Reading substitutions in a nanobody against a RelE/ParE toxin

The starting design is a nanobody (VHH) whose three CDR loops rest against the helices and N-terminal strand of a type II toxin-antitoxin system RelE/ParE family toxin from a Saprospiraceae bacterium. All structures and binding changes here come from a computational model, not from measurement.

Target sequence: MEIRFAKTATFDLNNILEYHSNEWGEKAAVKFQSKLEHLMNLISSNSYLGVLENSWNRIYGILLIKNVRVYYRIRDEKLIIPALKTESLTKIPYTKASIKIKI

Starting nanobody: QVQLVESGGGLVQAGGSLRLSCAASRSDIIVKLMGWYRQAPGKQRELVADITLAGATNYADSVKGRFTIARDNAKNTAYLQMNSLKPEDTAVYYCNAKPLGGGNESLWGQGTQVTVSS

Predicted complex (target, then binder):
Amino acid sequence: MEIRFAKTATFDLNNILEYHSNEWGEKAAVKFQSKLEHLMNLISSNSYLGVLENSWNRIYGILLIKNVRVYYRIRDEKLIIPALKTESLTKIPYTKASIKIKI
Amino acid sequence: QVQLVESGGGLVQAGGSLRLSCAASRSDIIVKLMGWYRQAPGKQRELVADITLAGATNYADSVKGRFTIARDNAKNTAYLQMNSLKPEDTAVYYCNAKPLGGGNESLWGQGTQVTVSS
């Protein structure tokens, strides 16, 4: 199954990777990337692994790690990822280089 | 269909510098690993340098301290700064990219000639 990222998802991922790298080092960011790829492979094998989050737009959500949710839809045999969101934060984490994430 | 757009290269005197660029043609993919391989006449293609999406770098021993790889993830672009070039660096340099979710599949550039004269 072909995998496509919306511009917003690319921005979300880059920000999350930068945050992990800054807080826990490059190896942690590489580990996050590996988990995302594994999850994408699982969804490609079973598109209904996630929970239907928006029935109108047919958007599913699934936890990648404790505090990061991946949103996806299937259209024309493509896996489309519109967003990755941090879910456990009720306030915006701050460092000068930190990702600003809305809940 | 994704294409790699390569630039840089050419003829340079020993001790000189060149900068290679490689950009993925689509913005709706994410490239987990980008880098360069090179192939000199009569030799096998060898890894020169690569860089992960997270910024981790790997260099061939023959280029450490002289070459620097970097990437701009917003543009799906990698850059190879080649300093203190030697005649031994003469080769065709091929950009290589592995898309996120593509497993071990690689995209290859058409190659860029680098010639270092003594």

Residues are numbered sequentially along each chain, not by an antibody scheme. In CDR1, R26 and D28 form salt bridges with target E2 and R4, I30 lies against target F5 and L13, and K32 pairs with target E37. In CDR2, L53 meets target L13, L17 and Q33, and A54 meets target A29 and V30. In CDR3, L100 nestles among target F5, L36, E37 and M40.

Each candidate is a set of binder substitutions compared with the parent, the best design so far.

Is predicted binding gained or reduced with R26E/D28Q/L53K/G55S?

Result: Reduced. The model cannot place this candidate reliably, so its contacts are unknown. It gives up both charges that paired with target E2 and R4 and puts lysine where leucine met target L13 and L17. Any of these could contribute.

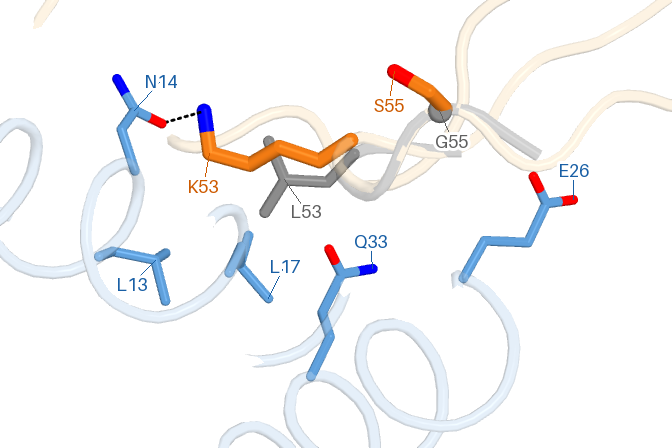
L53K and G55S near target L13, L17, E26 and Q33, with old side chains gray, new ones orange and target residues blue. Each close-up shows one of several predicted models, with close polar atoms joined by dashes; the description keeps to bonds found in a majority of the models.

Would the binder be expected to bind better or worse after D28S?

Result: Worse. Serine keeps the backbone hydrogen bond to target F5 but trades the salt bridge with target R4 for a neutral hydrogen bond. The lost charge probably outweighs new binder contacts with target Q33 and E26.

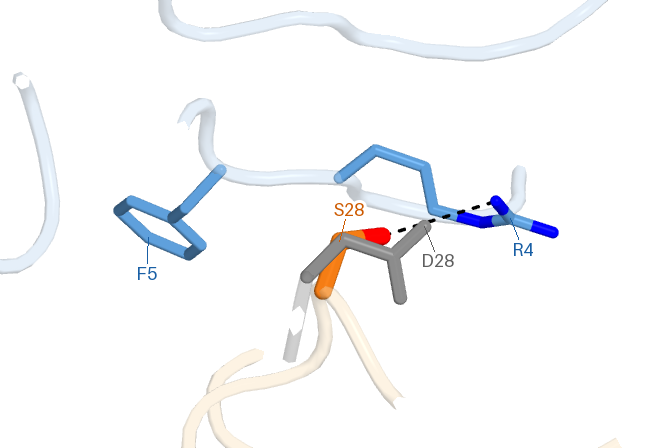
D28S beside target R4 and F5.

Is predicted binding impaired by P99L?

Result: Not at all; it's enhanced, and this candidate becomes the parent. Both proline and leucine at this CDR3 position only graze target E37, while binder R26 loses its salt bridge and A54 its contact with target V30. The contacts do not explain the gain; removing proline may relax the loop.

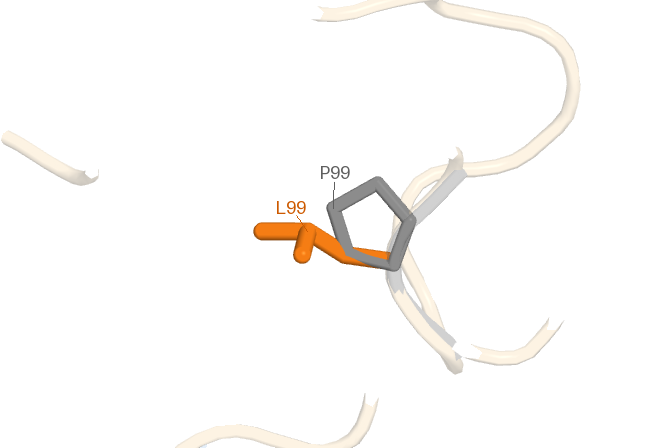
P99L, with no target residue close enough to draw.

Is T52I/G101S/N104D likely to strengthen binding in the model?

Result: Yes, likely, and all three carry forward. In CDR2, threonine only brushed target V30, whereas the more hydrophobic isoleucine sits against V30 and Q33. Binder K32 and L53 also gain backbone hydrogen bonds to target Q33. S101 gives up glycine's bond to target E37, and position 104 makes no lasting contact. Better helix packing is a plausible cause, but no substitution is isolated.

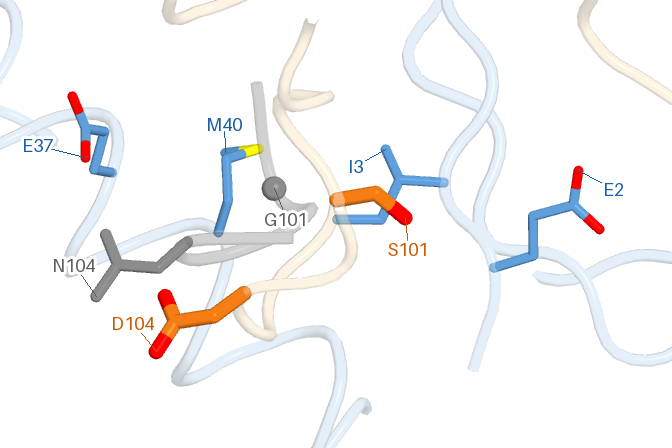
G101S and N104D with target E2, I3, E37 and M40.

Is computed binding gained or reduced with A56P/G102S/D104N?

Result: Greatly reduced. Proline, which has no backbone NH, still touches target E26 but loses alanine's hydrogen bond to it. Binder K32 and I52 lose contacts with target Q33, suggesting a disturbed fit along the helix. S102 gains a bond to the backbone of target M1, and N104 stays clear of the target.

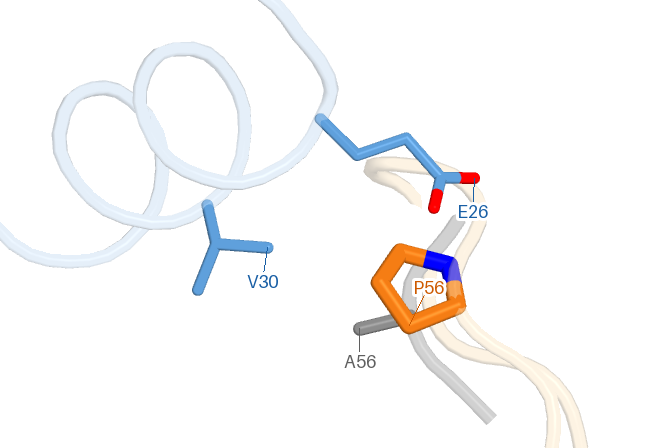
A56P beside target E26 and V30.

Would the model have the binder bind better or worse after I30T/G55R/A56F/S101R?

Result: Much worse, with no dependable bound arrangement. Threonine brings a polar group to the hydrophobic contact with target F5 and L13, and two large side chains replace small ones near target E26. Lost packing and crowding are both possible, and the large R101 cannot be ruled out.

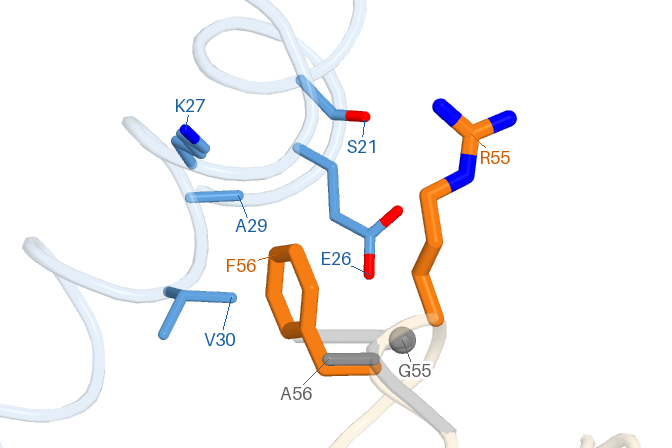
A56F and G55R laid onto the earlier design's pose, near target S21, E26, K27, A29 and V30.

Is modelled binding impaired by D28E/K32Y/G102H?

Result: Yes, severely, and the placement is uncertain. Glutamate keeps the charge facing target R4 but lengthens the side chain. Tyrosine cannot reproduce lysine's salt bridge with target E37, and histidine adds bulk near target N41 and S44. Their effects cannot be separated.

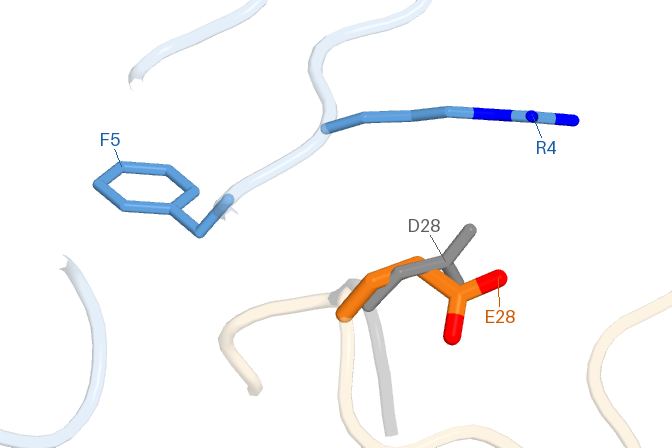
D28E beside target R4 and F5.

Is I30V/I52L/S101G/S106Q likely to strengthen predicted binding?

Result: No, probably neutral, so the parent stays. Binder V30 still meets target F5 and L13. L52 keeps target V30 but lets go of Q33, which binder L53 picks up, and binder L100 loses target M40. G101 touches the target only lightly and Q106 has no stable contact. Small effects may be cancelling.

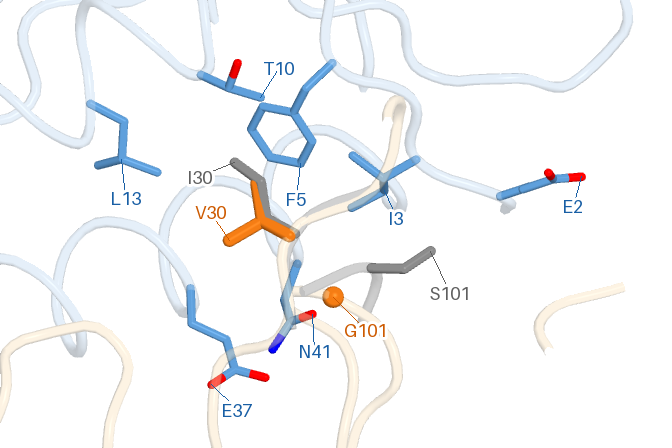
I30V and S101G with target residues including I3, F5, L13 and E37.

Is predicted binding gained or reduced with I30V alone?

Result: Reduced. Valine reaches the same target residues, F5 and L13, with one carbon fewer. It may fill this hydrophobic patch less well in this parent, though no contact is lost to confirm that.

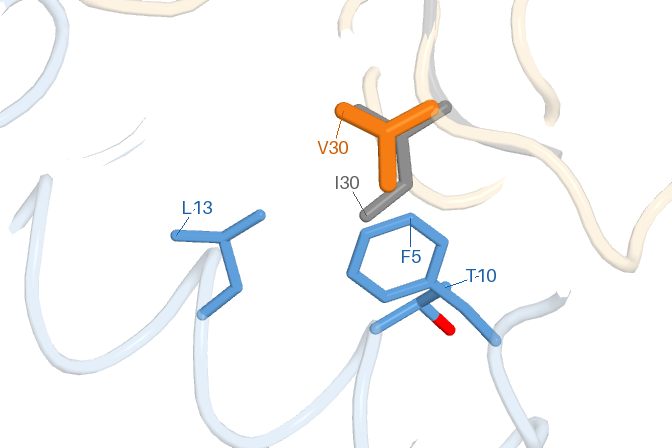
I30V beside target F5, T10 and L13.

Would the binder be predicted to bind better or worse after D28N?

Result: Worse. Asparagine is close to aspartate in shape but uncharged. The backbone bond to target F5 survives, while the salt bridge and packing with target R4 disappear. Together with D28S, this suggests that the negative charge itself matters.

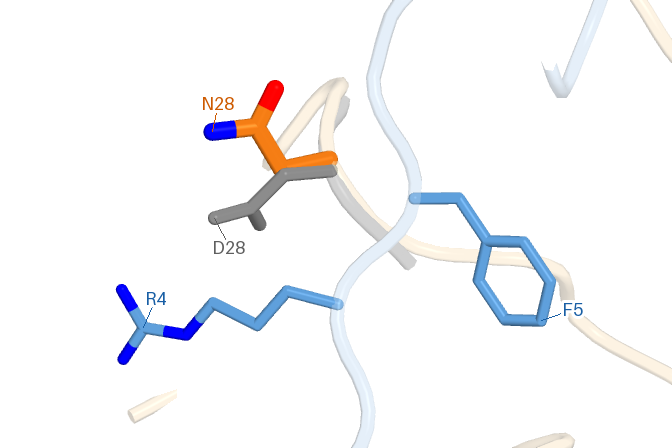
D28N beside target R4 and F5.

Is computed binding impaired by L53M?

Result: Yes, impaired. Methionine keeps leucine's contacts with target L13 and L17 and adds packing against Q33, so the local contacts do not explain the drop. Its greater flexibility may carry a cost, and binder A56 loses its hydrogen bond to target E26.

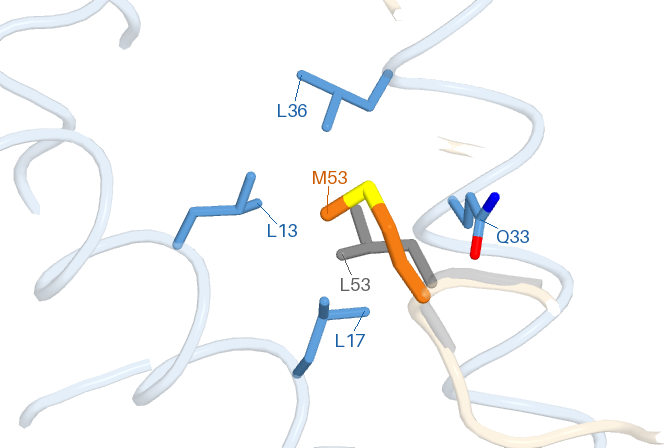
L53M among target L13, L17, Q33 and L36.

Is R26I/S27R/L53Y/S101T likely to strengthen modelled binding?

Result: No, probably neutral, and it is not kept. Tyrosine covers target L13 and L17 and reaches N14 with a hydrogen bond, so a ring can fit here. I26 removes a positive charge near target R4, while R27 and T101 only skim the surface. Binder A54 loses target V30, which may offset any benefit.

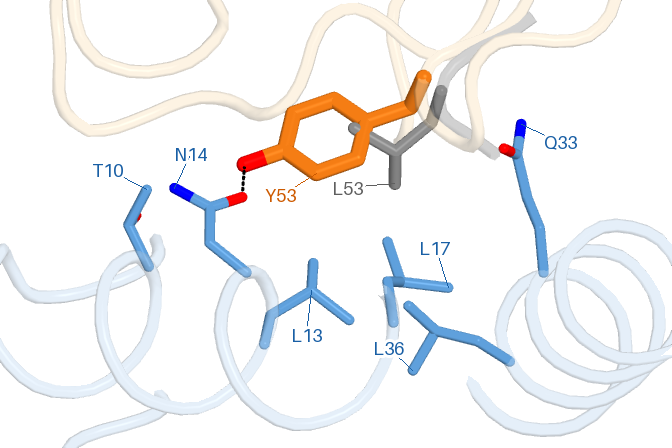
L53Y among target residues including L13, N14, L17 and Q33.

Is predicted binding gained or reduced with S27H/K32H/L100Y/G102N?

Result: Greatly reduced, and the model finds no convincing complex. Histidine is shorter than lysine and mostly neutral, a poor partner for target E37. Tyrosine may be too large or polar for leucine's place among target F5, L36 and M40. Positions 27 and 102 had only slight contacts, but are not cleared.

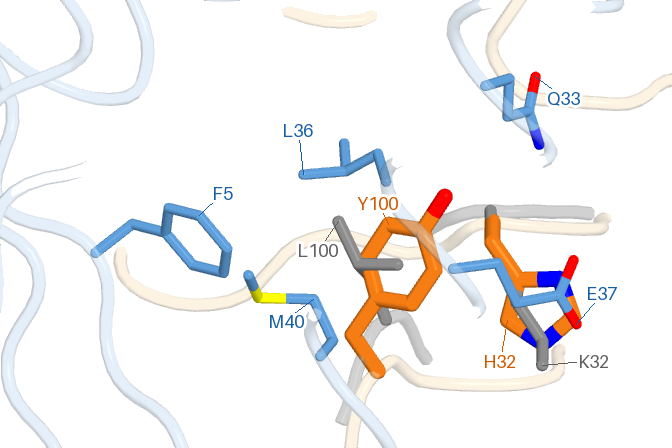
L100Y and K32H with target F5, Q33, L36, E37 and M40.

Would the binder be expected to bind better or worse after S27L/I30R/L53I/T57S?

Result: Much worse, and it docks differently. Binder R30 leaves target F5 and L13 for target V30, while I53 moves onto F5, L13, Q33, L36 and E37. L27 and S57 lose their predecessors' faint contacts. A charged side chain at the hydrophobic position 30 could plausibly drive the shift.

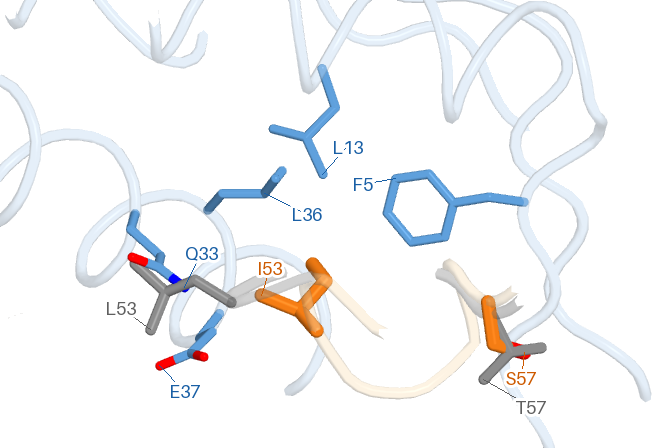
L53I and T57S, with the old binder laid onto the new pose, near target F5, L13, Q33, L36 and E37.

Is predicted binding impaired by I30V/V31L/I52L/S106Q?

Result: Not at all; it's enhanced, and this becomes the parent. Binder V30 keeps target F5 and L13, and L52 keeps target V30 and Q33. L31 and Q106 have no stable target contact, and binder A56 loses its bond to target E26, so the contacts leave the gain unexplained. Compared with the neutral I30V/I52L/S101G/S106Q, this candidate adds L31 and retains S101; either may help shape the loops.

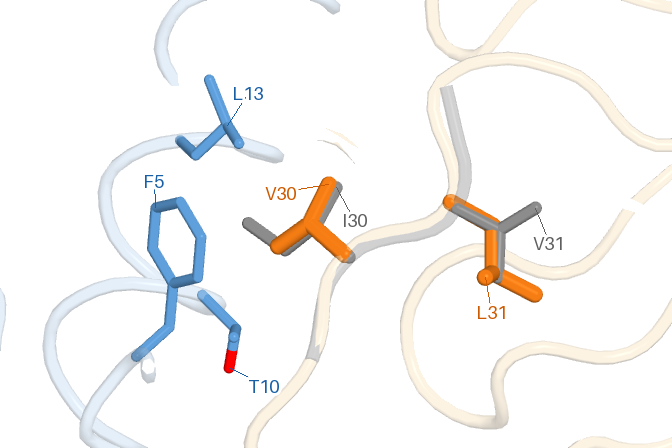
I30V and V31L with target F5, T10 and L13.

Is S27R/D28R/K32R/G102N likely to strengthen computed binding?

Result: No, it probably weakens it greatly. Binder R28 faces target R4 with a like charge where aspartate made a salt bridge. R32 stays positive and still touches target E37, yet loses that salt bridge too. R27 has no lasting contact, and N102 bonds to the backbone of target M1. The two broken ion pairs are the likeliest cause.

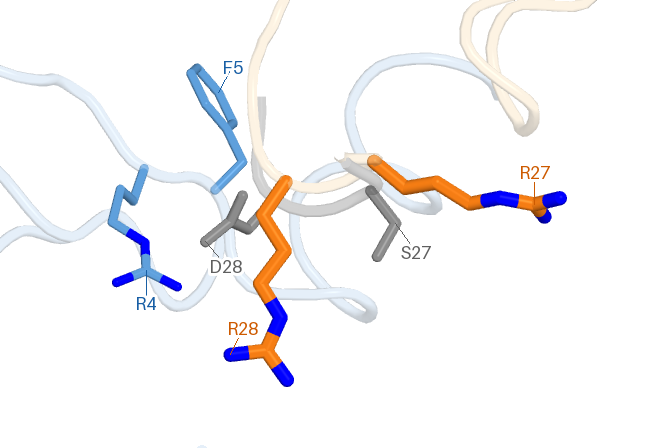
D28R and S27R near target R4 and F5.

Is modelled binding gained or reduced with D28V/K32R/L53Y/A54L?

Result: Greatly reduced, with no trustworthy placement. Valine cannot pair with target R4, K32R alters the partner of target E37, and leucine may crowd alanine's close fit against target A29, V30 and Q33. Y53 was accommodated in an earlier candidate, making it a less obvious suspect.

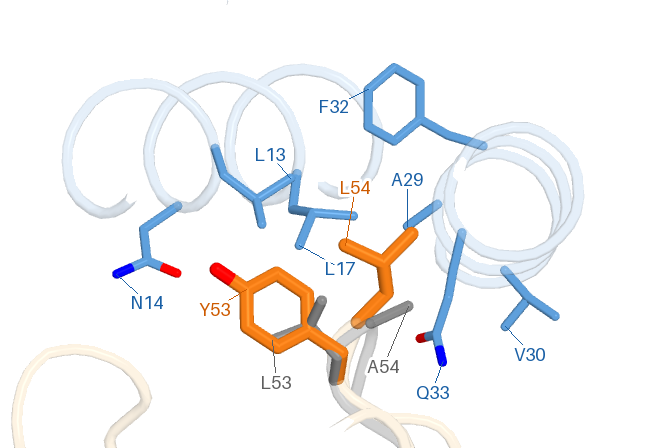
A54L and L53Y laid onto the earlier design's pose, near target residues including L13, L17, A29, V30 and Q33.

Would the binder be predicted to bind better or worse after L53A/A56K/S101R?

Result: Worse. Alanine keeps the backbone bond to target Q33 but no longer reaches L13 or L17. K56 touches target E26 and V30 without a salt bridge, and R101 gains contacts with target M1 and I3. These additions apparently fail to repay the lost packing, which includes binder L52 with target Q33 and binder L100 with target M40.

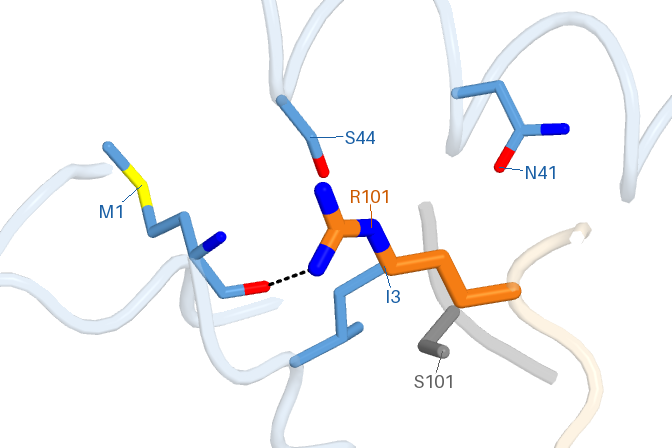
S101R with target M1, I3, N41 and S44.

The best design overall carries I30V/V31L/T52L/P99L/G101S/N104D/S106Q relative to the start. It is predicted to bind far better, with a confidently modelled interface.

Final nanobody: QVQLVESGGGLVQAGGSLRLSCAASRSDIVLKLMGWYRQAPGKQRELVADILLAGATNYADSVKGRFTIARDNAKNTAYLQMNSLKPEDTAVYYCNAKLLSGGDEQLWGQGTQVTVSS

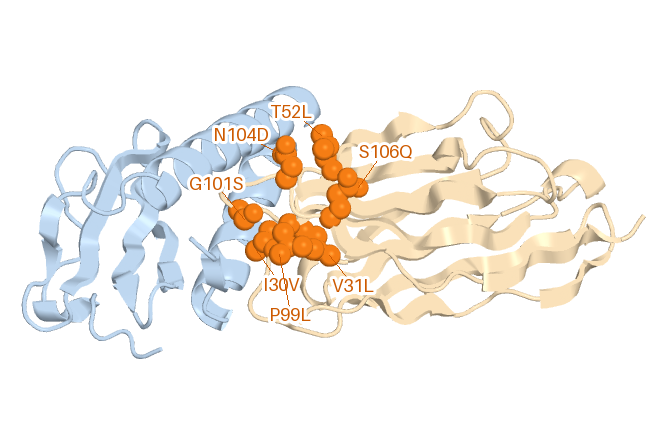
The final complex, with the target pale blue, the binder pale orange and side chains that differ from the start as orange spheres.

For this target, the predictions favor hydrophobic packing flanked by salt bridges. Binder position 30 wants an aliphatic side chain against target F5 and L13, although valine on its own fares worse than isoleucine. Leucine suits position 53 against target L13 and L17, and position 100 against target F5, L36, E37 and M40. The best designs have isoleucine or leucine at 52, against target V30 and Q33, and keep small alanines at 54 and 56. Aspartate at 28 should face target R4, the best-supported charge preference, and lysine at 32 should face target E37.

The predictions argue against neutralizing or reversing position 28, and against methionine at 53. Less certainly, since the evidence comes from combined substitutions, they disfavor replacing K32, polar or charged residues at 30, lysine or alanine at 53, bulk at 54 to 56 or at 100, and proline at 56. Positions with little target contact, such as binder 99, can still change predicted binding.